# Designing a nanobody against flagellar protein FliT

The target is flagellar protein FliT from Gammaproteobacteria.

Target sequence: MPSRQQHWEAIVALSRRMQSLAREGQWDEVTALELQRRNDMEAFFSRQVTADEAEFIAEGIREVMDLDRETMVRCAAAREETGKQAGVVHQGRRMEAAYNGNR

Starting nanobody, numbered sequentially along the chain: QVQLVETGGGLVQPGGSLRLSCAASGFTFSDRFMGWARQVPGKGLEWVSYIFNKYLIVYQDSVKGRFTISRDNAKSTVYLQMNSLKPEDTAVYYCATSGRLSLNVRGIDSWGQGTQVTVSS

Computed backbone of the complex, before any changes:
Amino acid sequence: MPSRQQHWEAIVALSRRMQSLAREGQWDEVTALELQRRNDMEAFFSRQVTADEAEFIAEGIREVMDLDRETMVRCAAAREETGKQAGVVHQGRRMEAAYNGNR
Amino acid sequence: QVQLVETGGGLVQPGGSLRLSCAASGFTFSDRFMGWARQVPGKGLEWVSYIFNKYLIVYQDSVKGRFTISRDNAKSTVYLQMNSLKPEDTAVYYCATSGRLSLNVRGIDSWGQGTQVTVSS
């Protein structure tokens, strides 16, 4: 069984992989890894955080936040360029809203 | 139904201090990540700080050492003490909660209405 720290480090590694894929424009893969990370984080945080583990968790959180900020910027830029190339900006926005809003 | 109500914003001079409060209801408060995000003019929405319990507290680098997040589970309230305020801290500050840790502001489940903080001489 992986240690608690090894489990956490695997979650952080998903975020590094997401950033790498975002730099390559592989948005379907980014979405799949985001879902995997979401599930892993839910499992990880089903237990209370103790004093012994808090620092390595916090360090990882800060790293993931920095990585996700870059991924989000690249995602927004890619959506804008796709709209210009397709010439159907309102169609692109409708698809984006359905995907993001779920409503 | 989840409700988050922020108070404590205002106008303050550079170097000054403010304390923000967020009253929460409609969920089990002690089970949730609580946090603060801010909407900075021209930069969009960014996270500021998260708190899970007394051991796990995270700050954005630009506020670390100046801001302190805390929570009072008995009062279902989260606080943000902001010291040594700078003009770049000017923003609308939002209280936030999530049933799971989200490291992107778009993944946060619930927001308050926001409170304006203005740092200007």

All structures and binding effects described here come from computation, and none is an experimental measurement.

## 1. Positions 52, 103 and 104

Changing the binder's Phe52 to Trp, Leu103 to Val and Asn104 to Arg lowers predicted affinity relative to the starting design, our first reference. In the reference, Phe52 in CDR2 rests on target Val49. In CDR3, Leu103 meets target Val64 and Met65, while Asn104 grazes target Met72. The variant cannot be placed reliably, so its contacts offer no explanation.

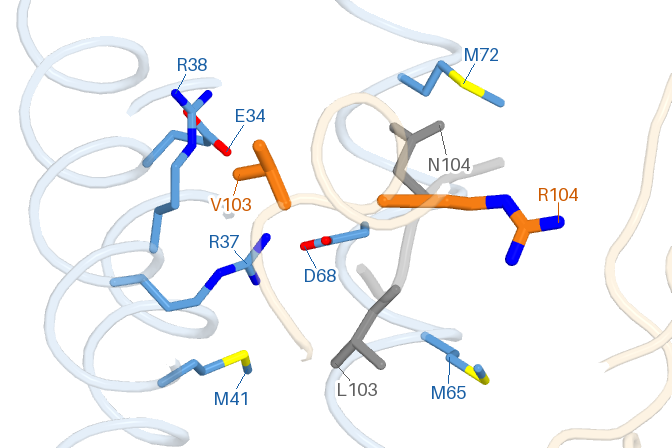
Leu103 to Val and Asn104 to Arg are overlaid on the reference pose near target Met65 and Met72, with old side chains gray, new ones orange and target residues blue. Only one of the repeated predictions is pictured each time, with dashes for its possible hydrogen bonds; only those that persist from model to model count as bonds in the text.

## 2. Positions 56 and 59

With Leu56 to Met and Tyr59 to Arg, both in CDR2, the binder is predicted to bind far more weakly. Leu56 occupies a hydrophobic patch formed by target Val49, Ile57, Ala58 and Ile61, and Tyr59 brushes target Arg62. Flexible methionine might fit less snugly, or arginine might repel Arg62, but the new pose is too uncertain to tell.

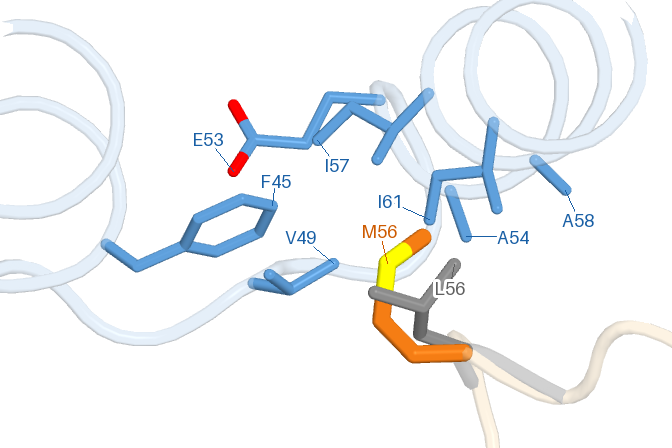
Leu56 to Met is overlaid on the reference pose among target Val49, Ile57, Ala58 and Ile61.

## 3. Position 56

Leu56 to Thr, on its own, ranks worse. No dependable pose emerges, but a shorter, polar side chain would plausibly cover less of the target's hydrophobic patch.

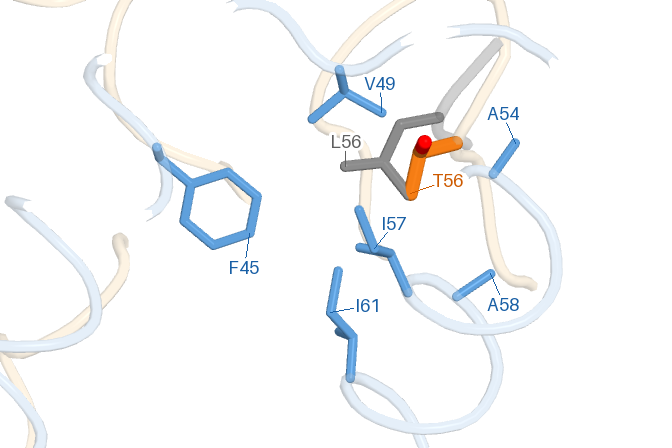
Leu56 to Thr is shown with target Val49, Ile57, Ala58 and Ile61.

## 4. Positions 56 and 103

Computed binding goes down with Leu56 to Ile and Leu103 to Tyr. Both leucines make nonpolar contacts, and tyrosine would bring a bulky ring toward target Val64 and Met65. With the variant's placement unresolved, neither change can be singled out.

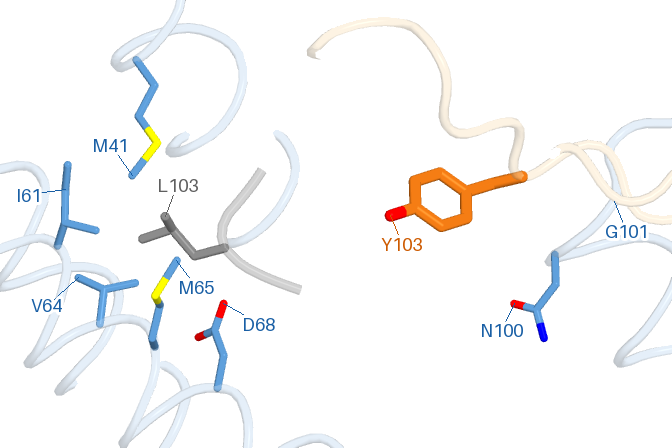
Leu103 to Tyr is overlaid on the reference pose near target Val64 and Met65.

## 5. Positions 99 and 100

Gly99 to Lys and Arg100 to Lys, in CDR3, are predicted to destabilize the complex. Gly99 has no consistent target contact, and Arg100 lies near the similarly charged target Arg38. Lysine would preserve that repulsion, although no trustworthy pose is available to show it.

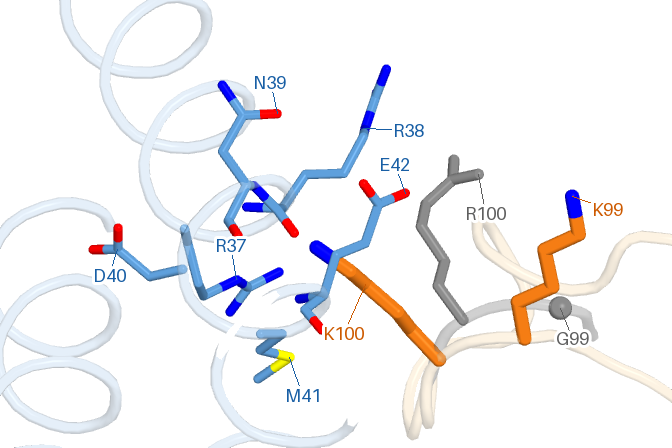
Gly99 to Lys and Arg100 to Lys are overlaid on the reference pose near target Arg38 and Glu42.

## 6. Position 56

Leu56 to Ile, now alone, gives lower predicted affinity. The pose is again uncertain. Isoleucine matches leucine in size and hydrophobicity but branches nearer the backbone, which suggests that the patch around target Ile57 is sensitive to shape.

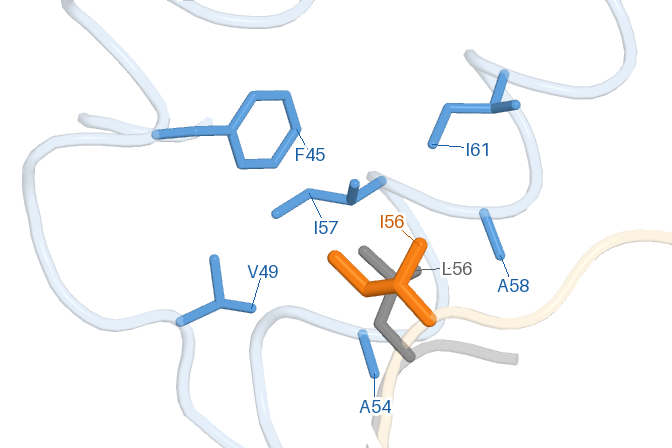
Leu56 to Ile is shown with target Val49, Ile57, Ala58 and Ile61.

## 7. Positions 52, 58 and 103

The variant carrying Phe52 to Leu, Val58 to Trp and Leu103 to His ranks far worse. It alters several nonpolar contacts at once, including that of CDR2 Val58 with target Ala58 and Ile61. Tryptophan could crowd this spot, but without a reliable pose the cause stays open.

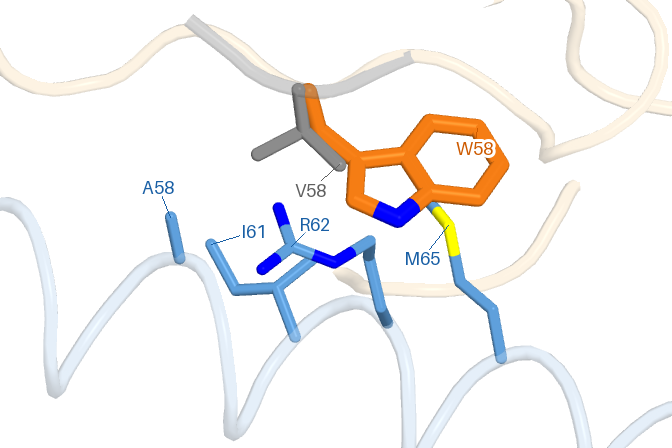
Val58 to Trp is overlaid on the reference pose beside target Ala58, Ile61 and Arg62.

## 8. Position 100

Arg100 to Tyr is predicted to bind more tightly and becomes the reference. Where arginine placed a positive charge beside target Arg38, tyrosine hydrogen-bonds to that residue and lies against both it and target Glu42. The binder also shifts position. Exchanging repulsion for favorable contact probably explains the gain.

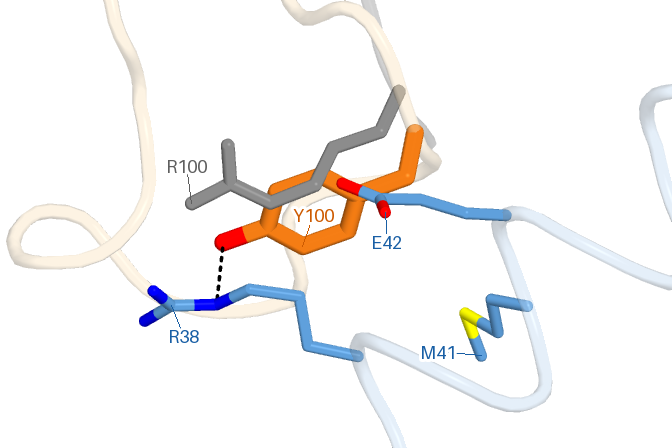
Arg100 to Tyr is shown with target Arg38, Met41 and Glu42.

## 9. Positions 100, 101 and 104

Tyr100 to Ser, Leu101 to Ile and Asn104 to Gly leave predicted affinity about the same, so the reference stays. Serine touches target Arg38 and Met41 without the hydrogen bond, and glycine gives up target Met72. As the pose moves, Ile101 adds target Met41 and Met65 to its Ile61 contact, and binder Asp109 forms a salt bridge with target Arg38. Gains and losses appear to cancel.

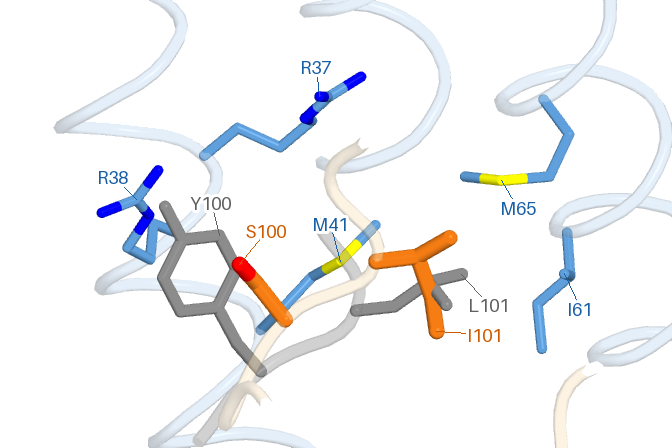
Leu101 to Ile and Tyr100 to Ser are shown near target Arg38, Met41 and Ile61, with the old binder overlaid on the new pose.

## 10. Positions 101 and 103

Leu101 to Pro and Leu103 to Ile are predicted to stabilize the complex, and both enter the reference. Proline keeps target Ile61 and adds Met65. Position 103 leaves target Met41 and Val64, retains Met65 and reaches Asp68, Arg69 and Met72. In the shifted pose, Tyr100 gains target Met41 and Phe45. Proline may stiffen CDR3 in a well-fitting shape, though the benefit belongs to the pair.

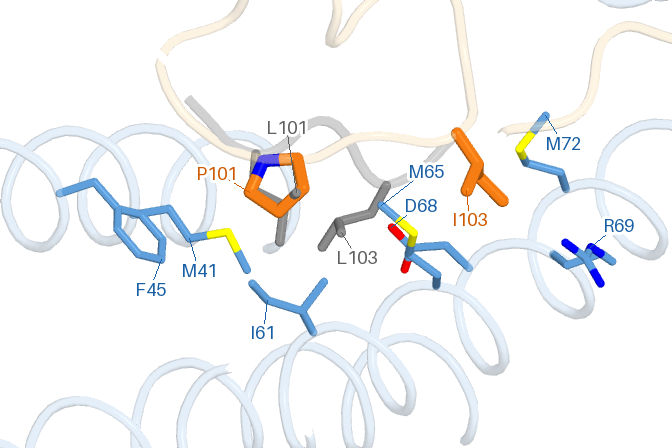
Leu101 to Pro and Leu103 to Ile are shown along target Ile61, Met65, Asp68, Arg69 and Met72.

## 11. Positions 31, 55 and 102

Predicted affinity is lower with Asp31 to Gly, Tyr55 to His and Ser102 to Arg. Position 31 in CDR1 still only skims target Gln48, and His55 in CDR2 keeps tyrosine's contacts with target Thr50 and Ala51. Arg102 in CDR3 trades a faint touch on target Met65 for a salt bridge with Glu34, but also approaches positive Arg38. That repulsion may offset the bridge, though the contacts do not settle the cause.

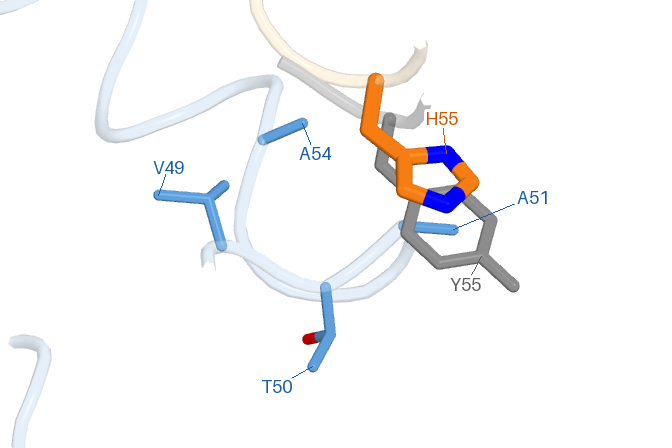
Tyr55 to His is shown beside target Thr50 and Ala51.

## 12. Positions 50, 52 and 56

Together, the CDR2 changes Tyr50 to His, Phe52 to Leu and Leu56 to Val send computed binding sharply down. His50 retains target Met65, but Leu52 keeps only Val49 of the ring's target partners Phe45, Gln48 and Val49. Val56 loses target Ile57, Ala58 and Ile61 while gaining Ala54. Binder Asn53 also loses its hydrogen bonds. The smaller side chains seem to loosen the whole loop's grip.

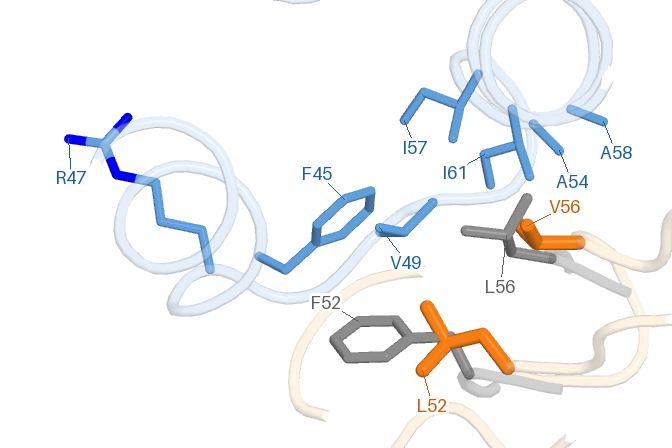
Phe52 to Leu and Leu56 to Val are shown with target Phe45, Val49, Ile57 and Ile61.

## 13. Positions 53, 105 and 106

Asn53 to Asp, Val105 to Leu and Arg106 to Ser give a variant predicted to bind much more weakly. Asn53 in CDR2 hydrogen-bonds to target Gln48 and the backbone of Val49, and aspartate, whose side chain is not normally a donor, keeps neither bond. In CDR3, Ser106 sheds both a salt bridge to target Glu34 and repulsion from Arg38, while position 105 has little contact either way. The missing hydrogen bonds are a likely contributor.

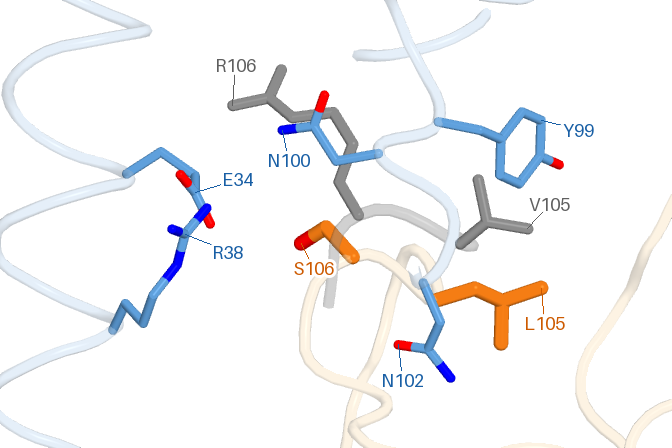
Val105 to Leu and Arg106 to Ser are shown with target Glu34, Arg38 and Asn102.

## 14. Positions 58, 106 and 107

Combining Val58 to Leu, Arg106 to Glu and Gly107 to Ala raises predicted affinity, making this the reference. Leu58 keeps target Ile61 but loses Ala58. Glu106 abandons the salt bridge to target Glu34, escapes the repulsion from Arg38 and only grazes Arg94. Position 107 in CDR3 remains without steady contact. Charge relief may help, but no change is isolated and the contacts explain little.

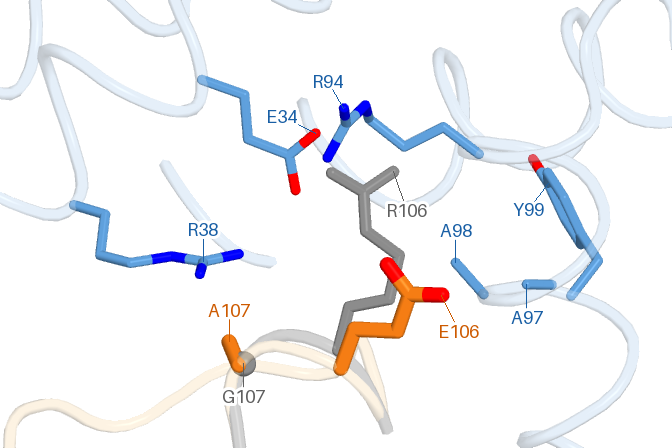
Arg106 to Glu and Gly107 to Ala are shown with target Glu34, Arg38 and Arg94.

## 15. Position 99

Gly99 to Lys ranks about the same and is not kept. Glycine brushes target Met41 and Phe45, whereas lysine lies against target Glu42 without forming a salt bridge. Binder Asp109 is no longer close to that negative residue, yet no clear benefit follows.

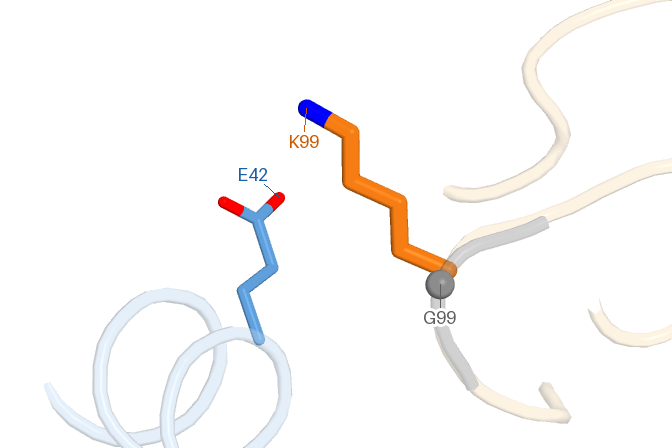
Gly99 to Lys is shown beside target Glu42.

## 16. Position 31

Computed binding is essentially unchanged by Asp31 to Ser, and the reference stands. Aspartate makes only a marginal contact with target Phase45's ring and serine makes no steady one, as expected at the rim of an interface.

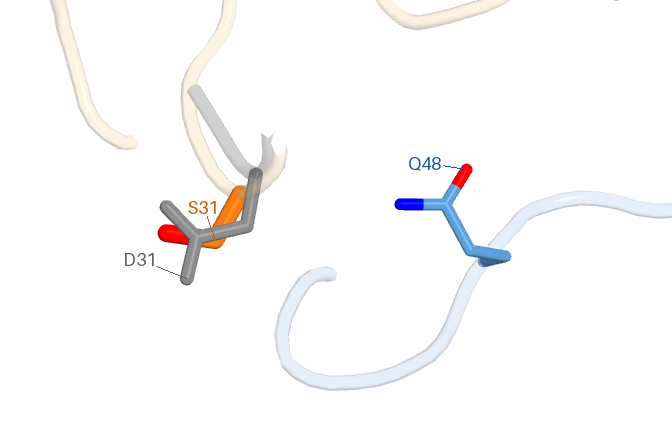
Asp31 to Ser is shown with target Gln48.

## 17. Positions 33, 52 and 100

Phe33 to Met, Phe52 to Ser and Tyr100 to Phe are predicted to destabilize the complex greatly. Met33 in CDR1 still meets target Phe45, and Phe100 retains target Arg38, Met41, Glu42 and Phe45. Ser52, however, loses target Phe45 and Gln48 and scarcely reaches Val49, making it the leading suspect.

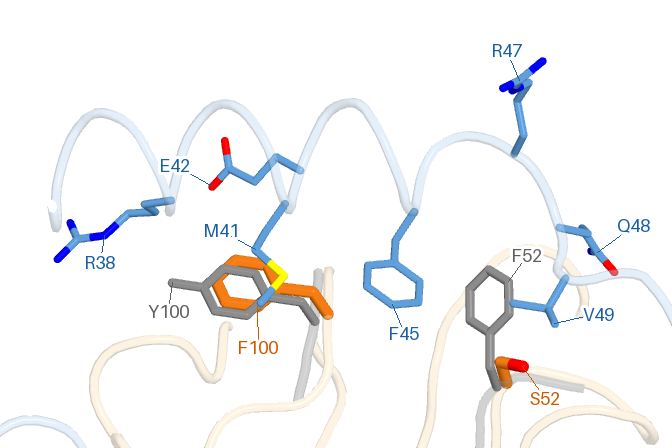
Phe52 to Ser and Tyr100 to Phe are shown with target Arg38, Glu42, Phe45 and Val49.

## 18. Position 52

Phe52 to Val alone makes predicted affinity far lower. Valine hardly reaches target Val49 and misses Phe45 and Gln48. As the binder shifts, Asn53 loses its hydrogen bond to target Gln48, Leu56 loses target Ile61, and Ile103 loses target Asp68. The ring therefore appears to anchor contacts well beyond its own.

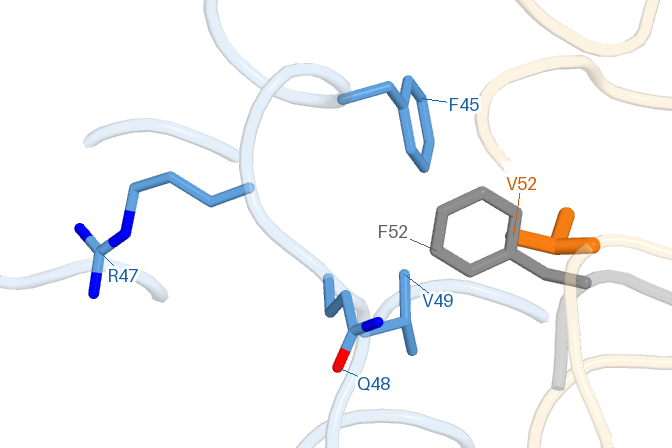
Phe52 to Val is shown with target Phe45, Gln48 and Val49.

## 19. Positions 33, 58 and 100

With Phe33 to Trp, Leu58 to Lys and Tyr100 to Ser, the design ranks far worse. Trp33 adds target Ile61 to Phe45, but Lys58 exchanges target Ile61 for repulsion from Arg62, and Ser100 retains only target Met41. Framework Trp47 also loses target Met65. Serine was tolerated in variant 9, so the charge at 58 or the combination may be responsible.

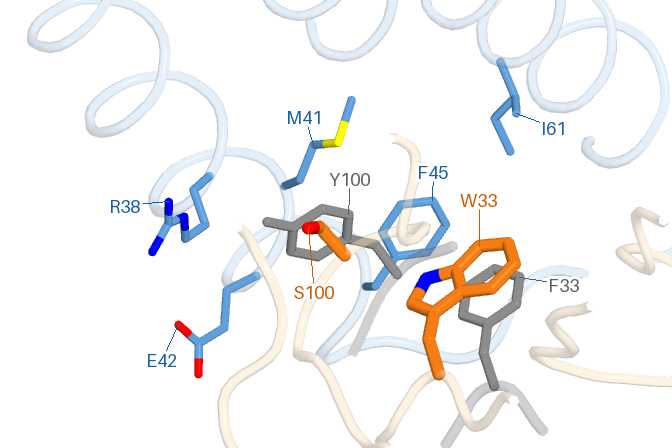
Phe33 to Trp and Tyr100 to Ser are shown with target Arg38, Met41, Phe45 and Ile61.

## What the predictions favor

The best design is variant 14, which carries Val58 to Leu, Arg100 to Tyr, Leu101 to Pro, Leu103 to Ile, Arg106 to Glu and Gly107 to Ala. It is predicted to bind far more tightly than the start, with a confidently modelled interface.

Final sequence: QVQLVETGGGLVQPGGSLRLSCAASGFTFSDRFMGWARQVPGKGLEWVSYIFNKYLILYQDSVKGRFTISRDNAKSTVYLQMNSLKPEDTAVYYCATSGYPSINVEAIDSWGQGTQVTVSS

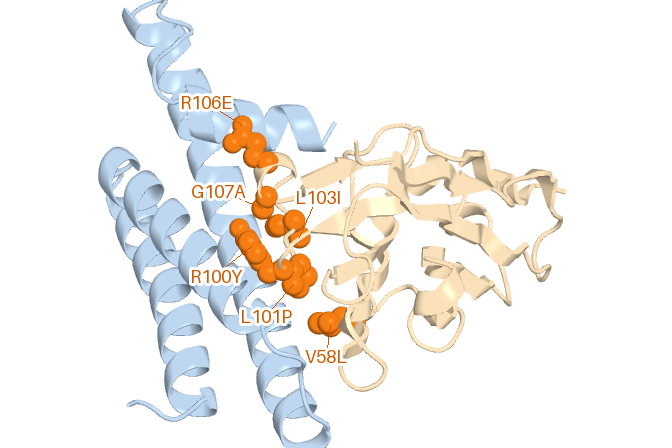
The final complex shows the target in pale blue and the binder in pale orange, with side chains that differ from the start as orange spheres.

In CDR2, the predictions favor a phenyl ring at 52 against target Phe45, Gln48 and Val49, and leucine's particular shape at 56 against target Val49, Ile57, Ala58 and Ile61. Less directly, they support hydrogen-bonding asparagine at 53 and a medium nonpolar side chain at 58.

In CDR3, they favor uncharged tyrosine at 100 across target Arg38, Met41, Glu42 and Phe45, together with the Pro101 and Ile103 pair along the target helix from Ile61 to Met72. Binder Phe33, Trp47, Tyr50 and Tyr55 supply further aromatic contacts, though none was tested alone, while positions 31 and 99 show some tolerance.

The predictions argue against shrinking Phe52, replacing Leu56 even conservatively, or placing positive charge near target Arg38 and, more tentatively, Arg62.